The target was a DUF5133 domain-containing protein from an unclassified Streptomyces: MLHPTPGDLRAALSCYADAVIEDERHSTPDTVRRREDTAYTLCVMTGVNEVRQALHTADTLLRTGAPKVTTLPKGGRRSAPTRPKRTDTAAV

The starting binder was a nanobody (VHH): EVQLLESGGGEVQPGGSLRLSCAASGFTSGPFFMSWYRQAPGKQREWVSTILGEDITKYAESVKGRFTISRDNAKNTLYLQMSSLRAEDTAVYYCATIVFSDEGGYTDERTYWGQGTLVTVKP

Structure prediction before any mutation:
Amino acid sequence: MLHPTPGDLRAALSCYADAVIEDERHSTPDTVRRREDTAYTLCVMTGVNEVRQALHTADTLLRTGAPKVTTLPKGGRRSAPTRPKRTDTAAV
Amino acid sequence: EVQLLESGGGEVQPGGSLRLSCAASGFTSGPFFMSWYRQAPGKQREWVSTILGEDITKYAESVKGRFTISRDNAKNTLYLQMSSLRAEDTAVYYCATIVFSDEGGYTDERTYWGQGTLVTVKP
């Protein structure tokens, strides 16, 4: 698993923010996909499977700079997604 | 239940300054993503600024360099410092946030809106 630098985390968060802003301003199949892709990148970088947790993990890492004991998902065997993906109408 | 309350609007001369506040309450885990939007009479609502976390900030081109978004996470309060105000900045300004909740339910991760606060820049 990669150990992202603070710069990598900030860049990924900035990309996610852009994607969310565009998707909220005018949602299209492309903006939905971009939001999902950037959320996925955050999840991979932080070692979690929900964007909510990824955002909190990234924020913690940036505030403390300390990779405290493990960022392993704590007991998180639940496979509940952070948000059900909407059916992408343009993908048909 | 999430509640957003804007304040700080008013009348100001061109070139003047105002500071808007948005008090957020009703969270179990607090908002991470907060934004300002505005709607001028007869126009579509437009995005103004967003803050993610403590310091990742984004601005619409029309306000970049004149507006500064910030937040106080301890108080769950969002701010918009506006300066060099122009007549085209006259609008109702809305606070918005995406709420991530541990109580479950997909609807608790949706965008919530305040009632708005009016900013009038006199001609």

The site was helical. One stretch of the target offered nonpolar Leu13, Ala17, Val20 and Ile21 alongside polar Arg10, Ser14 and Asp18, and another offered Leu55 among Arg52, Asp59 and Arg63. All structures and outcomes here were computed, and none came from a binding experiment. Residues are numbered sequentially, without an antibody numbering scheme. Each variant was made from, and compared with, the best nanobody so far, called the working design.

## Variant 1: positions 58, 100 and 101

The binder received histidine in place of Lys58, proline in place of Phe100 and threonine in place of Ser101. Lys58, in CDR2, had formed a salt bridge with target Asp18, hydrogen-bonded to Ser14 and lain against Ala17 and Ile21. In CDR3, Phe100 had rested on target Arg52 and Leu55, and Ser101 had made a backbone hydrogen bond to that arginine.

Predicted binding was greatly reduced, and the edits were dropped. No reliable pose emerged, and the loss could not be assigned to any one edit.

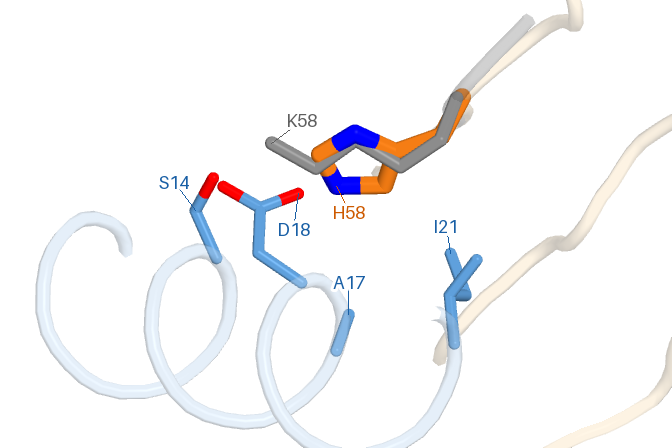
Histidine (orange) in place of binder Lys58 (gray), with target Ser14, Ala17, Asp18 and Ile21 in blue. Dashes in these pictures mark polar contacts in a single prediction; a bond that most other predictions lack is treated as absent in the text.

## Variant 2: positions 32, 58 and 106

This variant had histidine in place of Phe32, threonine in place of Lys58 and methionine in place of Tyr106. Phe32, in CDR1, had leaned on target Leu55 and Asp59, Lys58 had paired with target Asp18, and Tyr106 had no steady partner.

It underperformed badly in silico and was set aside. The binder could not be placed with confidence. Losing either the phenyl ring or the positive charge may have contributed.

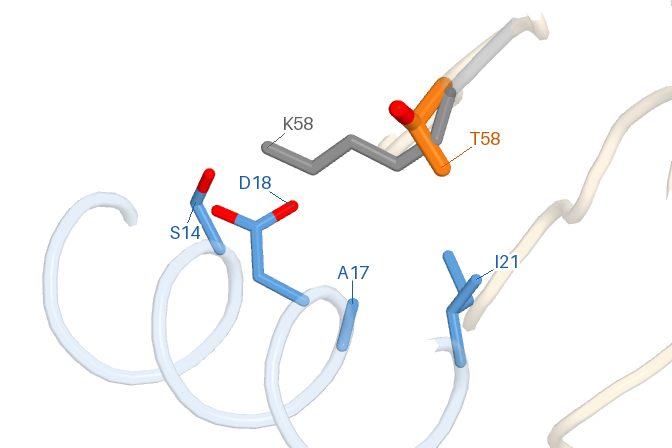
Threonine in place of binder Lys58, overlaid on the working design's pose beside target Ser14, Ala17, Asp18 and Ile21.

## Variant 3: position 100

The only edit was valine in place of Phe100, whose ring had lain against target Arg52 and Leu55.

The variant was expected to be a weaker binder, so phenylalanine stayed. In a shifted pose, valine reached target Arg52 but not Leu55, and binder Ile56 lost target Ser14. A short, branched side chain probably could not span the surface that the ring had covered.

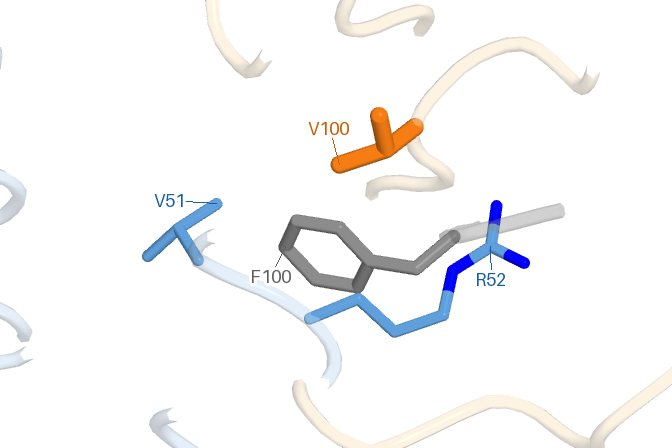
Valine in place of binder Phe100 near target Val51 and Arg52, with the old binder overlaid on the new pose.

## Variant 4: positions 29, 50 and 58

The edits were aspartate in place of Ser29, methionine in place of Thr50 and valine in place of Lys58. Ser29 had grazed target His56, Thr50 had sat against target Ile21, and Lys58 had bonded to target Ser14 and Asp18.

Predicted binding fell sharply, and nothing was carried forward. There was no trustworthy pose to inspect. Valine could not have supplied lysine's polar bonds, a plausible cause, although the other edits may also have mattered.

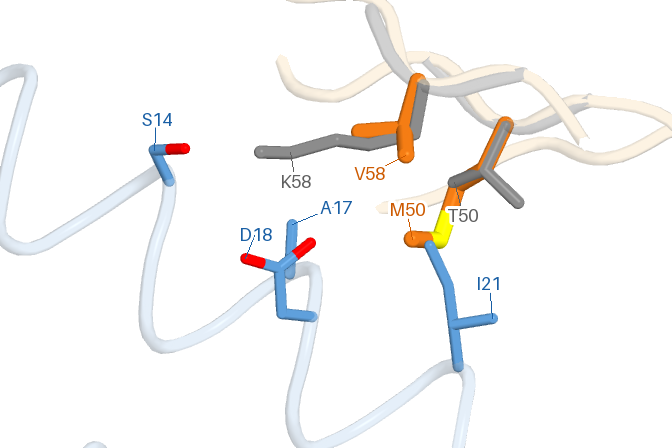
Valine in place of binder Lys58 and methionine in place of Thr50, overlaid on the working design's pose near target Ser14, Ala17, Asp18 and Ile21.

## Variant 5: position 33

CDR1 received leucine in place of Phe33, which had contacted target Ala17 and Val20.

This variant outperformed the working design in silico and replaced it. Leucine touched only target Val20, and the pose shifted: binder Leu52 gained target Tyr16, while binder Lys58 lost target Ala17. The smaller hydrophobic side chain may have let the nanobody settle more comfortably against the helix.

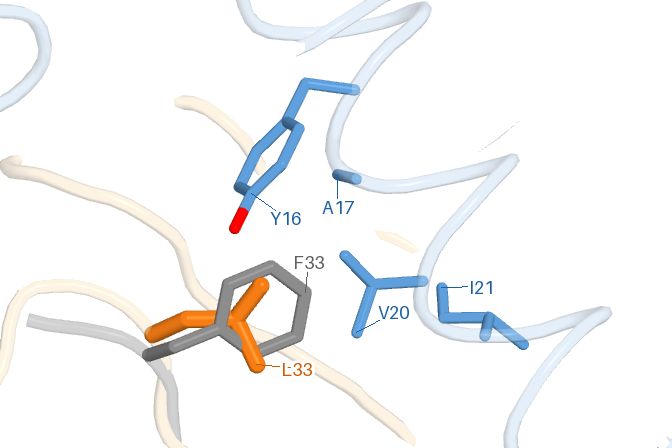
Leucine in place of binder Phe33, with target Tyr16, Ala17, Val20 and Ile21.

## Variant 6: position 58

Here histidine in place of Lys58 was tested alone. The lysine had hydrogen-bonded to target Ser14, paired with Asp18 and reached Ile21.

A much weaker binder was predicted, and lysine was retained. Histidine hydrogen-bonded to target Ser14 and Asp18, but the salt bridge and the Ile21 contact were gone. Elsewhere, binder Leu33 gained target Ala17, binder Phe32 lost target Asp59, and binder Leu52 lost target Tyr16 and Ala17. Hydrogen bonds from a mostly neutral ring apparently could not replace lysine's charge and reach.

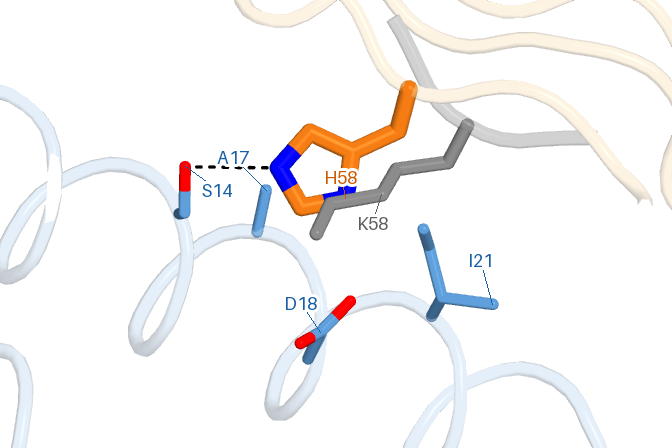
Histidine in place of binder Lys58, facing target Ser14, Ala17, Asp18 and Ile21.

## Variant 7: position 103

CDR3 received tyrosine in place of Glu103, which had made no lasting contact with the target.

Predicted binding was essentially unchanged, and glutamate stayed. Tyrosine found no partner either, although binder Leu52 lost target Tyr16. Position 103 probably lay too far from the target for its chemistry to matter much.

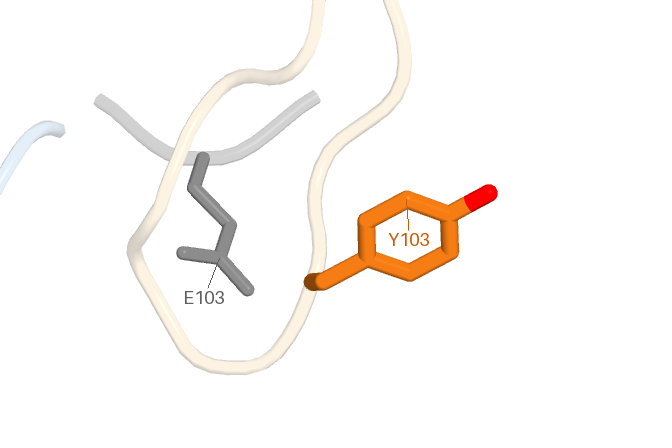
Tyrosine in place of binder Glu103, with the old binder overlaid on the new pose and no target residue close enough to draw.

## Variant 8: positions 29, 31 and 101

This variant combined phenylalanine in place of Ser29, isoleucine in place of Pro31 and tyrosine in place of Ser101. In the working design, both serines had only brushed target Arg52, and the proline had no steady contact.

Predicted binding was improved, and all three edits entered the working design. Ile31 lay against target Leu55 and Asp59, whereas Phe29 had no steady partner and Tyr101 merely grazed target Arg52. Binder Phe32 lost target His56, and binder Leu52 lost target Tyr16. Added nonpolar contact from Ile31 was the likeliest explanation, but no variant isolated it.

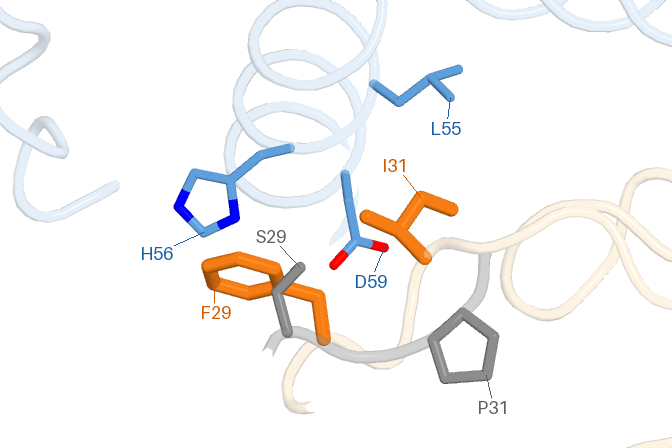
Isoleucine in place of binder Pro31 and phenylalanine in place of Ser29, with target Leu55, His56 and Asp59 and the old binder overlaid on the new pose.

## Variant 9: position 106

The edit was glycine in place of Tyr106, a CDR3 residue without a steady target contact.

The variant performed about as well as the working design in silico and was not adopted. Glycine also made no steady contact, though the pose shifted and binder Leu52 lost target Ala17. The tyrosine ring seemed to contribute little.

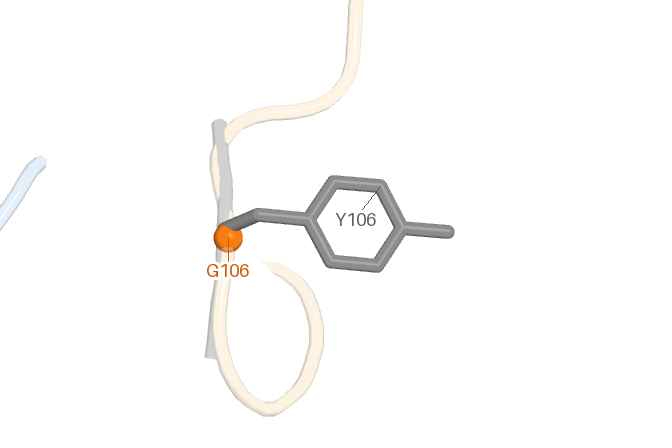
Glycine in place of binder Tyr106, with the old binder overlaid on the new pose and no target residue near enough to show.

## Variant 10: position 58

The binder received asparagine in place of Lys58, which had bonded to target Ser14 and Asp18 and rested against Ile21.

Predicted binding was severely reduced, so lysine remained. No dependable pose was obtained. Asparagine is polar but short and uncharged, so the result suggested, as histidine had, that polarity alone was insufficient here.

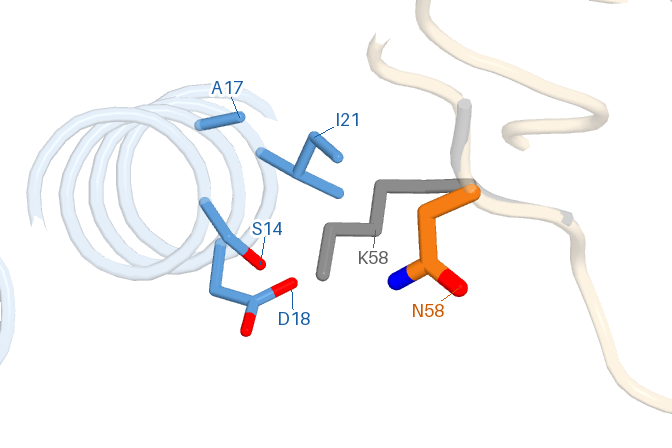
Asparagine in place of binder Lys58, overlaid on the working design's pose beside target Ser14, Ala17, Asp18 and Ile21.

## Variant 11: positions 31, 52 and 107

The edits were threonine in place of Ile31, valine in place of Leu52 and histidine in place of Thr107. Ile31 had contacted target Leu55 and Asp59, and Leu52 had spanned target Leu13, Ala17 and Leu55. Thr107 had skimmed target Glu50 and Arg52.

The combination underperformed in silico and was discarded. In a shifted pose, Thr31 had no steady contact and Val52 kept only target Leu13. Binder His107 met target Thr82, and binder Glu54 gained contact with target Arg63. Those additions probably did not offset the lost hydrophobic cover around target Leu55, though the edits were not tested separately.

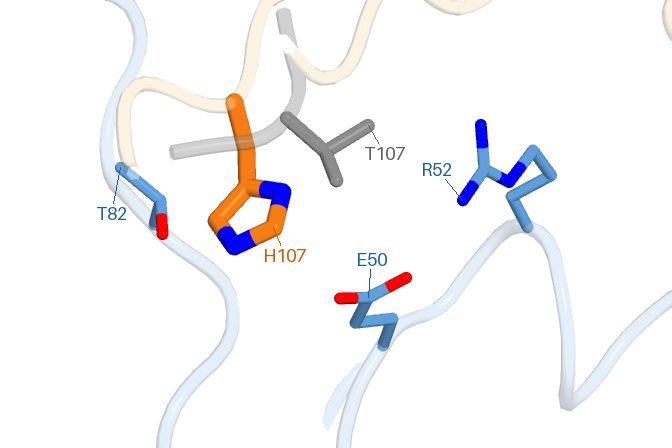
Histidine in place of binder Thr107, with target Glu50, Arg52 and Thr82.

## Variant 12: positions 55, 100 and 106

This variant carried glutamate in place of Asp55, tyrosine in place of Phe100 and glycine in place of Tyr106. Asp55 had formed a salt bridge with target Arg10, Phe100 had covered target Val51, Arg52 and Leu55, and Tyr106 had no regular partner.

Predicted binding stayed about level, and the working design stood. Glu55 kept the salt bridge and also lay against target Arg10. Tyr100 kept the ring's contacts and added a hydrogen bond to target Tyr16. Preserving the charge and the ring probably explained the tolerance, while the extra bond brought no evident gain in this combination.

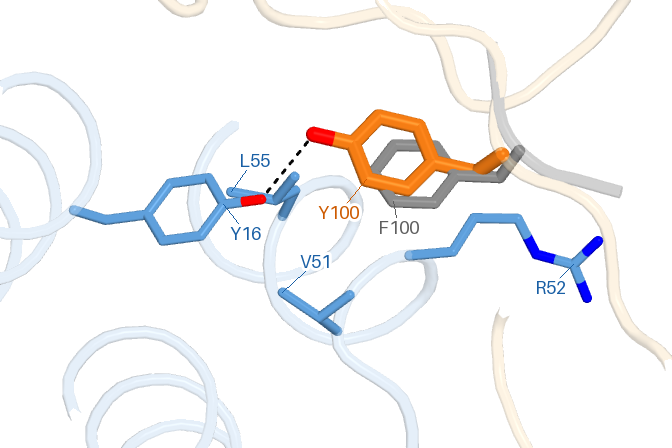
Tyrosine in place of binder Phe100, with target Tyr16, Val51, Arg52 and Leu55.

## Variant 13: position 108

CDR3 received glutamate in place of Asp108, which had lightly touched Arg86 in a target loop.

The variant was expected to bind about equally well and was not kept. Glutamate made no steady contact, suggesting that the original touch had been dispensable.

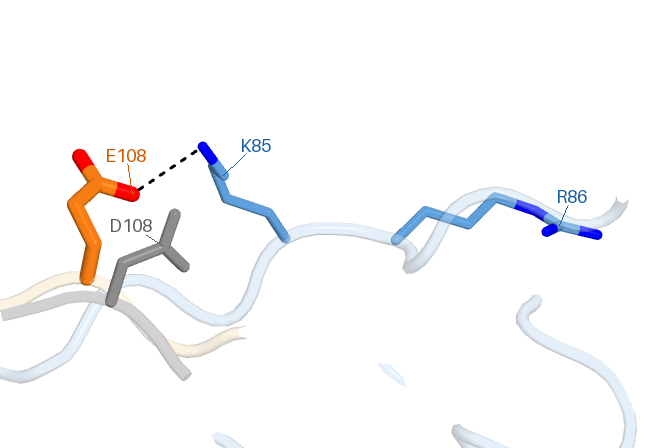
Glutamate in place of binder Asp108, with target Lys85 and Arg86.

## Variant 14: positions 29, 50 and 102

The edits were tyrosine in place of Phe29, phenylalanine in place of Thr50 and glutamine in place of Asp102. Phe29 had lacked a steady partner, Thr50 had touched target Ile21, and Asp102 had formed a salt bridge with target Arg52.

In silico, the variant underperformed by a wide margin, and it was dropped. Tyr29 met target Arg52, and Phe50 spread over target Ala17, Val20 and Ile21, but Gln102 only brushed target Glu50. The pose shifted, separating binder Leu52 from target Ala17 and binder Ile56 from target Ser14. The missing salt bridge, crowding at position 50, or both could have been responsible.

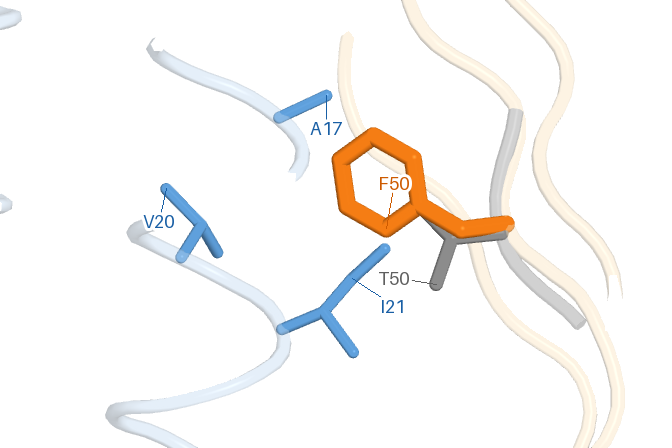
Phenylalanine in place of binder Thr50, with target Ala17, Val20 and Ile21.

## Variant 15: position 107

The edit was leucine in place of Thr107, which had made glancing contact with target Glu50 and Arg52.

Predicted binding hardly changed, so threonine stayed. Leucine lay more fully against both residues, but the pose moved and binder Leu52 lost target Ala17. The gain and loss may have cancelled, or nonpolar contact with these charged residues may have been worth little.

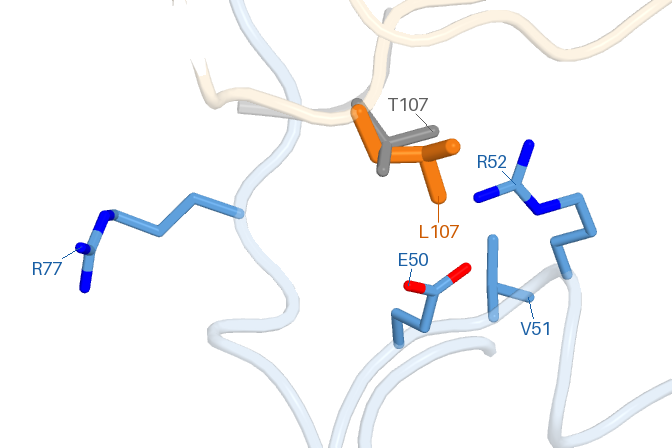
Leucine in place of binder Thr107 near target Glu50, Val51, Arg52 and Arg77, with the old binder overlaid on the new pose.

## Variant 16: position 53

CDR2 received leucine in place of Gly53, which had no steady contact with the target.

The variant was expected to be a stronger binder and became the working design. Leucine reached target Leu13, Ala58 and Asp59, while binder Phe32 regained target His56 and binder Lys58 regained target Ala17. The new side chain probably filled space that glycine had left open between the two helical stretches.

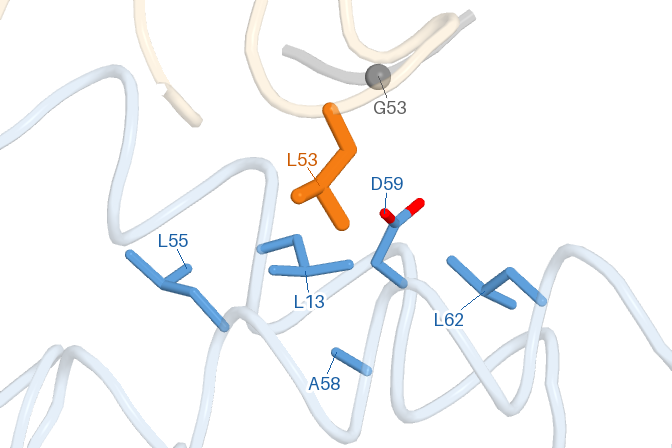
Leucine in place of binder Gly53, with target Leu13, Leu55, Ala58, Asp59 and Leu62.

## The overall best design

The best design came from variant 16: EVQLLESGGGEVQPGGSLRLSCAASGFTFGIFLMSWYRQAPGKQREWVSTILLEDITKYAESVKGRFTISRDNAKNTLYLQMSSLRAEDTAVYYCATIVFYDEGGYTDERTYWGQGTLVTVKP

It carried Phe29, Ile31, Leu33, Leu53 and Tyr101, far outperformed the starting nanobody in silico, and had a confidently modelled interface.

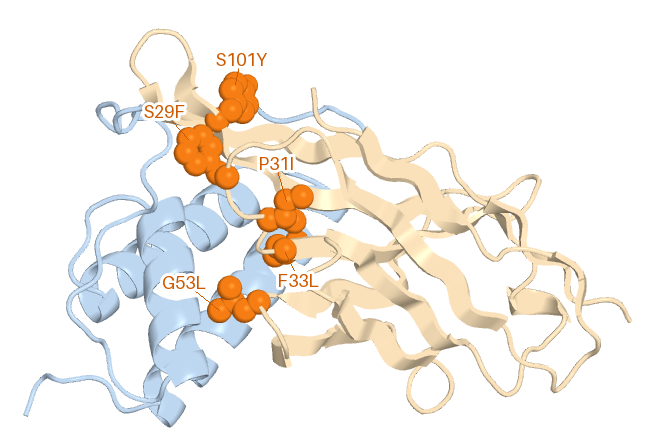
The whole final complex, with the target pale blue, the binder pale orange and side chains that differ from the start as orange spheres.

## What this target wanted

The predictions favored hydrophobic side chains of suitable size over target Leu13, Ala17, Val20 and Leu55. Leucine was preferred to glycine at binder position 53 and to phenylalanine at 33. Binder Ile31 and Leu52 also appeared useful, on evidence from combined edits. Position 100 suited an aromatic ring that could reach target Leu55.

Around this patch, the favored designs matched charges: binder Lys58 with target Asp18, an acid at binder position 55 with target Arg10, and binder Asp102 with target Arg52. Lys58 had the clearest support, since every variant lacking it was predicted to bind far more weakly. The final model also paired binder Glu54 with target Arg63 and binder Glu109 with target Arg35 and Arg86, though neither position was edited.

The predictions argued against replacing Lys58 with a shorter, neutral residue or shrinking Phe100, and less certainly against enlarging Thr50 or neutralizing Asp102. Single edits at binder positions 103, 106, 107 and 108 made little difference. Overall, they favored a close nonpolar fit from CDR1 and CDR2, with the surrounding salt bridges preserved.